Client: A leucine on a target helix touches both chains of my antibody Fv. The target is a DUF503 domain-containing protein from Thermotogota.

Target sequence: MNIGVVNLRVRLFGVRSLKEKRGILRRLMNDLRKKYNISISEVGAHDSKNFFEIGIAMVNTDKAFIEKVFDAIIDYLELYPGMEVEEAEREVW

Starting Fv: VH: QVQLVQSGAEVKKPGSSVKVSCKASGYTSKGDTINWVRQAPGQGLEYLGIININRGATNYNEKFKGRVTITADKSTSTAYMELSSLRSEDTAVYYCARQDSVRGPYVGEFGVWGQGTMVTVSS VL: DVVMTQSPLSLPVTLGQPASISCRSSQSLVDSDGYTFLYWFQQRPGQSPRRLIYQGSYRDSGVPDRFSGSGSGTDFTLKISRVEAEDVGVYYCMQGRELIVTFGQGTKLEIK

In silico complex, binder last:
């Protein structure tokens, strides 16, 4: 059994209120949960409209598959207009 | 004022590939994306995929995955769409459209469109 | 995939009369905080598509006020209060809820 975790800090451009950020993040996390077999939550920057931080966890029998899923999630975030992944801290064991 | 200027019309044989360019001129922003859409003669709009020019991330409509490759050159603010193994059904006008980051992280806004590139596939 | 269904597909209209185009989605395009992921585009003969309405009801810059968008959930409408000759073309709805967007089939508006 392999366990993967990743913490992501994402910069937001063009977001004008915390309400707007929270709506975006709610939709994003729900979309990622539908697409991937992961646990995901907001883990920091709760009161910032310019950033969010999310933690993601996954189990699998294949470490390379876990890494591939985390890469795909980062790419997905990079496709949203007005998002930039600033930090990604991952560990798979 | 952002403008999207596409490369000129192409005539191709079946089985070959085509690469259409889309240059963004004027103000652009770090999180902007370029989307590709096509329209066969007399038909509706069909989405192909998306690229973030600056980060290089891409996503494709599953219908075209494996035949379409979207790339970018951020130094020239140019996106490219390459379609391989061309068939007569691929005859269409190919459009690029921009989603800017100034309005926030909302996909599907498509406020700016290129002029279109006619690709004709005939034997 | 979110399926977008337009009606009618052909819409002959007398100059000066109202026109109405319907768009239905297979899933809700309105989120819990009220954001609407529905867009309307106009394509005049021989031209690129042009955005008319974003977020369900907001007119884009330079779009005449005779165009209006409305609706909620899965049912949306584009209205033209008084059709002018320049309004001839094909109208598309589009969903922007998913990263891979989808379009309605198009509605061809013609002057009869």
């Amino acid at each position: 059994m392999n366990i993967g975790v990743v913490n992501l800090r994402v910069r937001l451009f063009g977001v004008r209120s915390l309400k707007e950020k929270r709506g975006i993040l709610r939709r994003l996390m729900n979309d990622l949960r539908k697409k991937y077999n992961i646990s995901i939550s907001e883990v920091g920057a709760h009161d910032s409209k310019n950033f969010f931080e999310i933690g993601i966890a996954m189990v699998n029998t294949d470490k390379a598959f876990i890494e591939k899923v985390f890469d795909a999630i980062i790419d997905y975030l990079e496709l949203y207009p007005g998002m930039e992944v600033e930090e990604a801290e991952r560990e798979v064991w | 004022q952002v403008q999207l200027v596409q490369s000129g019309a192409e005539v191709k044989k079946p089985g070959s590939s085509v690469k259409v360019s889309c240059k963004a001129s004027g103000y652009t922003s770090k999180g902007d994306t370029i989307n590709w859409v096509r329209q066969a003669p007399g038909q509706g709009l069909e989405y192909l995929g998306i690229i973030n020019i600056n980060r290089g991330a891409t996503n494709y409509n599953e219908k075209f995955k494996g035949r379409v490759t979207i790339t970018a050159d951020k130094s020239t603010s140019t996106a490219y769409m390459e379609l391989s193994s061309l068939r007569s059904e691929d005859t269409a006008v190919y459009y690029c459209a921009r989603q800017d980051s100034v309005r926030g992280p909302y996909v599907g806004e498509f406020g700016v469109w290129g002029q279109g590139t006619m690709v004709t596939v005939s034997s | 995939d979110v399926v977008m269904t337009q009606s009618p597909l052909s819409l002959p209209v007398t100059l000066g009369q109202p026109a109405s185009i319907s768009c239905r989605s297979s899933q809700s395009l309105v989120d819990s905080d009220g954001y609407t992921f529905l867009y309307w585009f106009q394509q005049r003969p021989g031209q690129s598509p042009r955005r008319l309405i974003y977020q369900g009801s907001y007119r884009d810059s330079g779009v005449p006020d005779r165009f209006s968008g409305s609706g909620s959930g899965t049912d949306f409408t584009l209205k033209i209060s008084r059709v002018e000759a320049e309004d001839v073309g094909v109208y598309y709805c589009m969903q922007g809820r998913e990263l891979i967007v989808t379009f309605g089939q198009g509605t061809k508006l013609e002057i009869k």

Consultant: That is target L79, numbering sequentially along each chain, antibody included. All structures and outcomes here are computed, with no experiment behind them.

Client: Does the heavy-chain P105T mutant bind less well than the starting sequence?

Consultant: Yes, it is predicted to bind less well. In CDR-H3, proline rests against target I24, Y80 and M83. Threonine meets target G14 instead, and heavy-chain N59 loses target L79. That hydrophobic patch probably prefers the rigid, nonpolar ring.

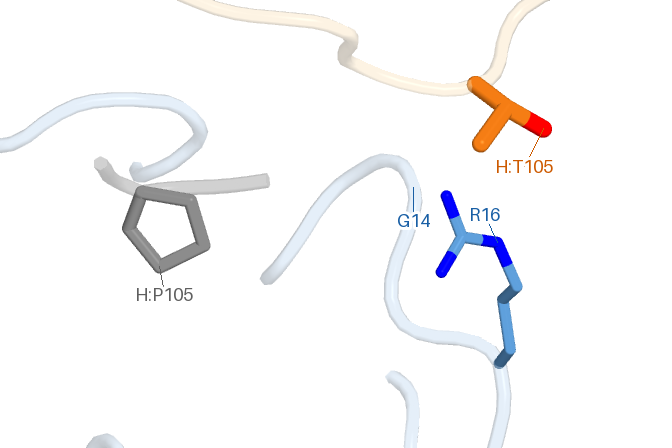
Heavy-chain P105T near target G14 and R16, with the old binder overlaid on the new pose, the old side chain gray, the new orange and target residues blue. Only one of the repeated predictions is pictured each time, with dashes for its possible hydrogen bonds; a bond that most other predictions lack is treated as absent in the text.

Client: Does heavy-chain T58D reduce affinity?

Consultant: No, predicted affinity seems steady. Either residue at this CDR-H2 position only grazes target L79, which may be why the charge is tolerated. The parent sequence keeps threonine.

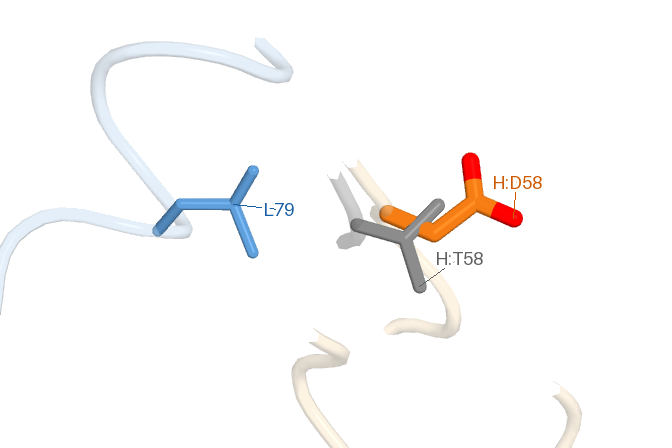
Heavy-chain T58D beside target L79.

Client: Does light-chain R97V improve binding, or is it a liability?

Consultant: It's a severe predicted liability. The CDR-L3 arginine lies against target R27 and forms a salt bridge with target D31. Valine cannot supply that charge, but the mutant has no reliable placement, so its contacts are unknown.

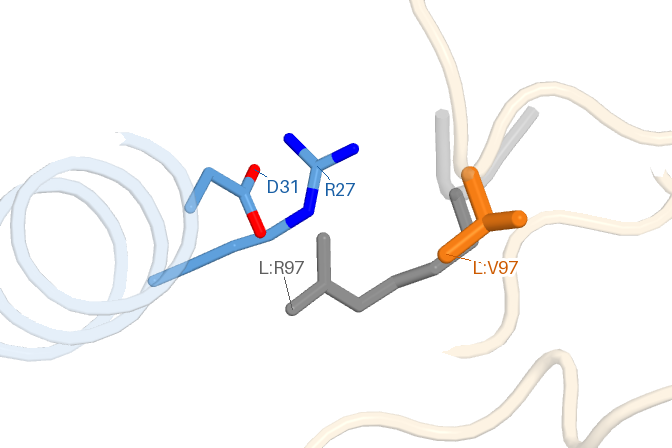
Light-chain R97V with target R27 and D31.

Client: Does heavy-chain A57V leave affinity intact?

Consultant: Predicted affinity actually increases, so the mutation joins the parent sequence. Both residues contact target D75 and L79 from CDR-H2, and the larger valine plausibly fills the space better. Heavy-chain P105 also gains contact with target G82.

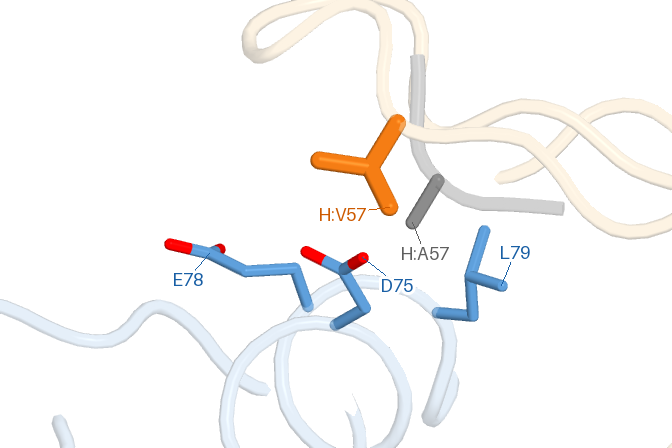
Heavy-chain A57V with target D75, E78 and L79.

Client: Does heavy-chain G31I bind less well than this parent sequence?

Consultant: No, about as well in the prediction. The CDR-H1 glycine skims target F13 and Y80 through M83, while isoleucine settles against F13. That contact brings no evident benefit, so glycine stays.

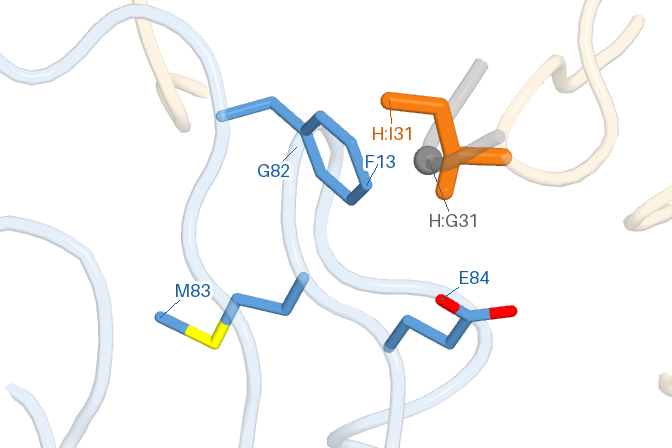
Heavy-chain G31I with target F13, G82, M83 and E84.

Client: Does light-chain F37Y reduce affinity?

Consultant: Yes, computed affinity seems to decrease. Both rings sit against target R27 from CDR-L1, and tyrosine adds a hydrogen bond to it. Heavy-chain R103 also ceases to sit near the like-charged target R16. These changes don't explain the decline.

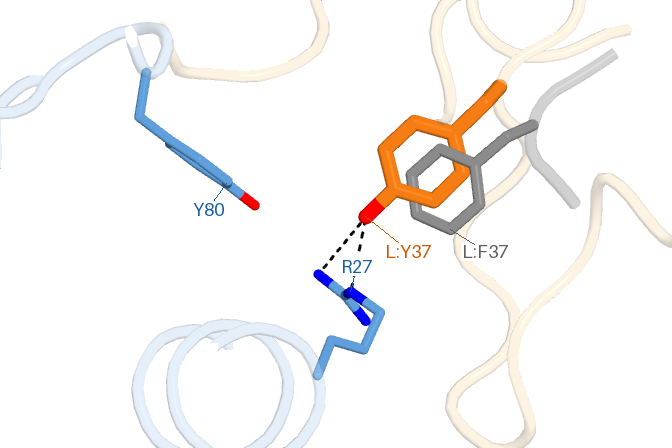
Light-chain F37Y with target R27 and Y80.

Client: Is heavy-chain Q99N an improvement or a liability?

Consultant: It improves predicted binding and is carried forward. Both amides contact target P81 from CDR-H3, and now heavy-chain T33 does too, while heavy-chain R103 no longer crowds the positive target R16. The shorter side chain may let neighbouring loops settle around P81.

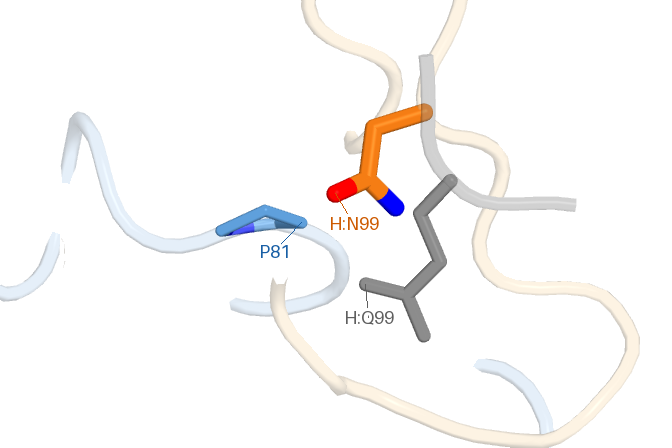
Heavy-chain Q99N beside target P81.

Client: Is affinity intact with heavy-chain I50T?

Consultant: No, predicted affinity drops sharply. The CDR-H2 isoleucine presses on target L79, which threonine scarcely reaches. Heavy-chain G31 loses its backbone hydrogen bond to target G82, and heavy-chain T33 leaves target P81. New hydrogen bonds from heavy-chain Y106 to target R27 and Y80 apparently cannot compensate.

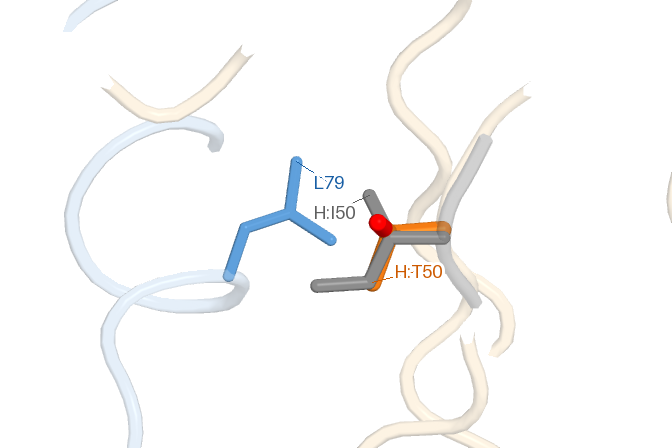
Heavy-chain I50T beside target L79.

Client: Does heavy-chain I53P bind less well than the parent sequence?

Consultant: No, it is predicted to bind better, and becomes the parent sequence. Neither residue holds a lasting contact with the target, so contacts don't explain the gain. Proline might stiffen CDR-H2 in a useful shape.

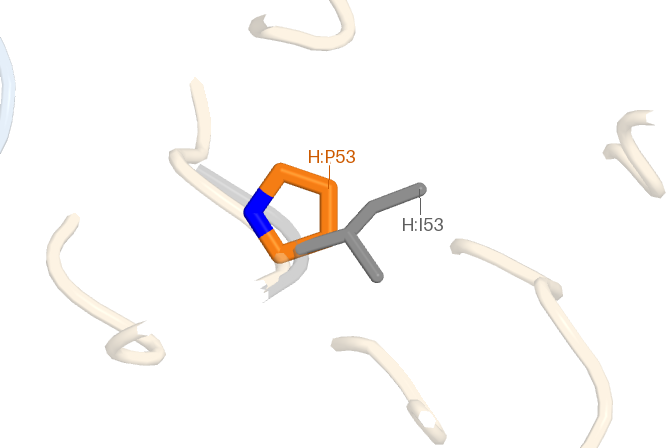
Heavy-chain I53P, with no target residue close enough to draw.

Client: Does heavy-chain S29T lower affinity?

Consultant: Yes, modelled affinity seems to fall. Serine brushes target F13, whereas threonine has no consistent partner. The salt bridge from heavy-chain K30 to target E84 disappears, along with the heavy-chain G31 and T33 contacts, despite gains elsewhere at target Y80 and P81. The extra methyl may disturb CDR-H1.

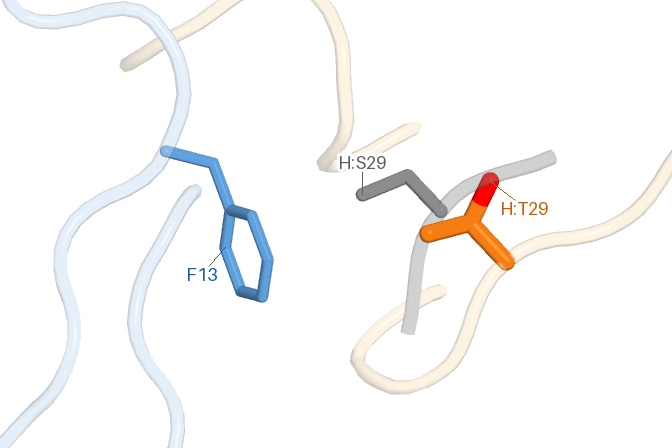
Heavy-chain S29T near target F13.

Client: Does heavy-chain I51V help binding or hurt it?

Consultant: It's a predicted liability. Both residues have only glancing contact with target L79. Farther away, heavy-chain R103 loses a backbone hydrogen bond to target R16 and light-chain L99 leaves target Y80, suggesting an indirect effect.

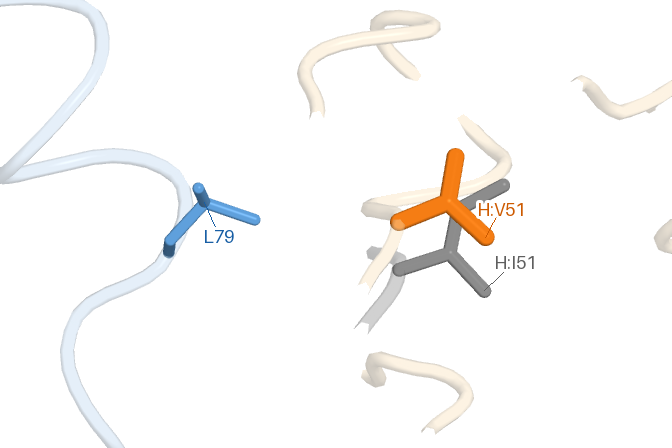
Heavy-chain I51V near target L79.

Client: Does light-chain F37V preserve affinity?

Consultant: No, predicted affinity drops. Valine loses the ring's contact with target R27, and the antibody shifts. CDR-H3 gains contacts, but CDR-H1 loses its links to target P81 and G82 and its salt bridge to E84. Since tyrosine also fares worse, this spot seems to prefer an unsubstituted aromatic ring.

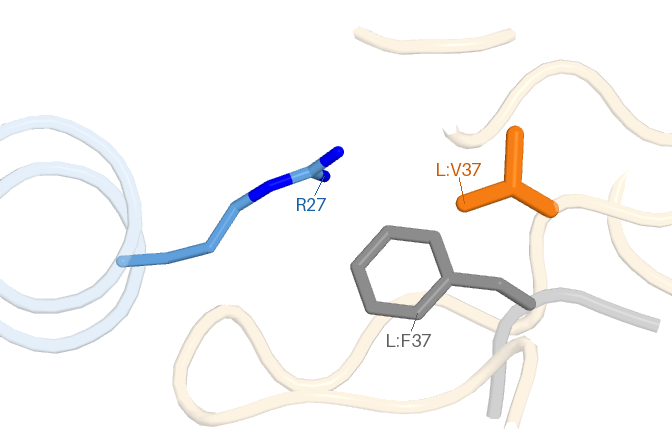
Light-chain F37V near target R27.

Client: Does light-chain R97N bind less well than the parent sequence?

Consultant: Yes, far less well by prediction. Asparagine hydrogen-bonds to target R27 but gives up the salt bridge to target D31, and the same CDR-H1 links vanish. Together with the valine mutant at this position, that suggests arginine's reach and positive charge matter, even beside another arginine.

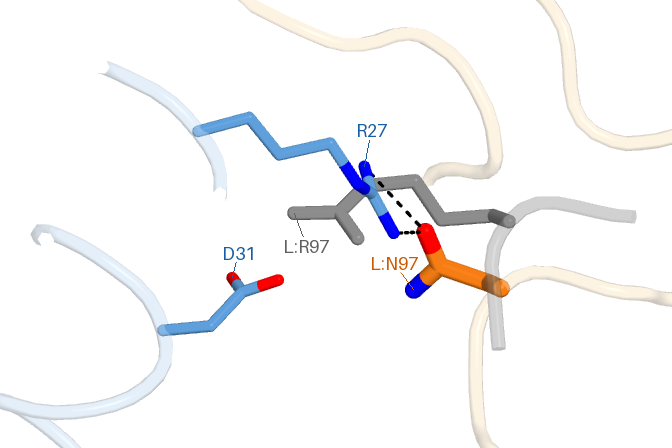
Light-chain R97N with target R27 and D31.

Client: Does heavy-chain N52E reduce affinity?

Consultant: Yes, computed affinity seems to decrease greatly. The CDR-H2 asparagine hydrogen-bonds to the backbone of target E78 and leans on target L79. Glutamate hardly meets either, and heavy-chain N59 loses L79 too. A carboxylate cannot donate a hydrogen bond as the amide can, and may be repelled by E78.

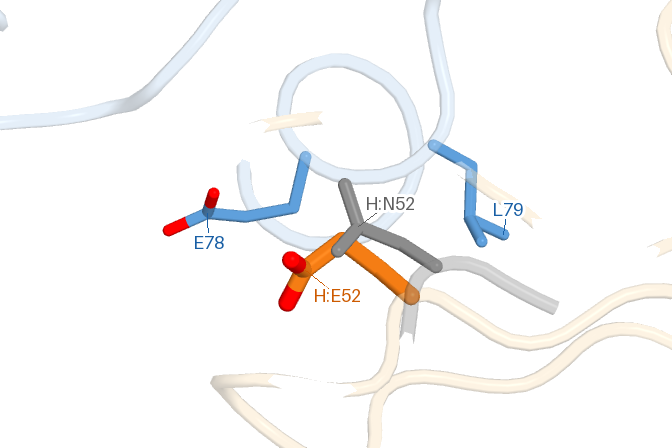
Heavy-chain N52E with target E78 and L79.

Client: Does heavy-chain I50Q improve binding, or is it a liability?

Consultant: It's a major predicted liability. Glutamine still contacts target L79, yet the CDR-H1 links are lost again, despite new CDR-H3 contacts. Taken with threonine, this implies that reaching L79 is not enough and the side chain should be hydrophobic.

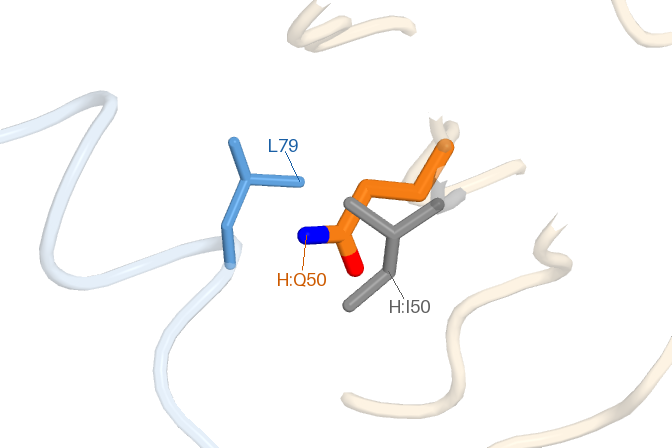
Heavy-chain I50Q beside target L79.

Client: Which sequence comes out best overall?

Consultant: Heavy-chain A57V+Q99N+I53P, with the light chain unchanged. It is predicted to bind far better than the start, and its interface is modelled with confidence.

Final Fv: VH: QVQLVQSGAEVKKPGSSVKVSCKASGYTSKGDTINWVRQAPGQGLEYLGIINPNRGVTNYNEKFKGRVTITADKSTSTAYMELSSLRSEDTAVYYCARNDSVRGPYVGEFGVWGQGTMVTVSS VL: DVVMTQSPLSLPVTLGQPASISCRSSQSLVDSDGYTFLYWFQQRPGQSPRRLIYQGSYRDSGVPDRFSGSGSGTDFTLKISRVEAEDVGVYYCMQGRELIVTFGQGTKLEIK

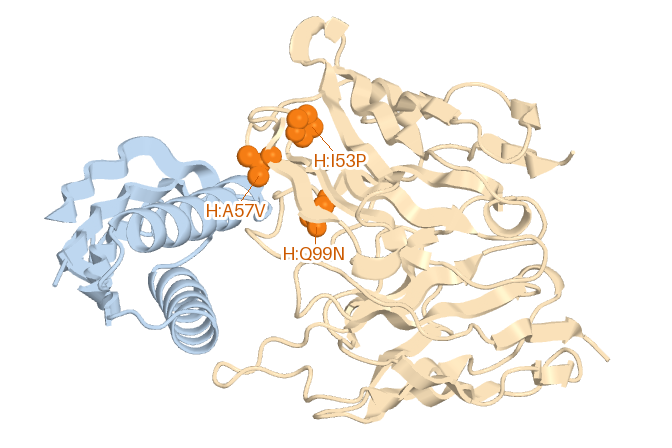
The whole final complex, with the target pale blue, the antibody pale orange and the mutated side chains as orange spheres.

Client: What does this target want from a binder?

Consultant: The predictions favor nonpolar cover for target L79, from heavy-chain I50 and V57 and light-chain L99, with the neutral amide of heavy-chain N52 bonding to the adjacent backbone. They favor the short heavy-chain N99 at target P81 and heavy-chain P105 in the patch around target I24 and M83. Heavy-chain P53 helps too, perhaps through loop shape.

On the charged side, they favor light-chain F37 against target R27 and the long, positive light-chain R97 reaching target D31.

They argue against polar replacements at heavy-chain positions 50 and 105, an acid at heavy-chain 52, and short neutral residues at light-chain 97. Even conservative changes at heavy-chain S29 and I51 carry a predicted cost, so judge any new contact alongside what is lost elsewhere, especially the hold of CDR-H1 on target P81, G82 and E84.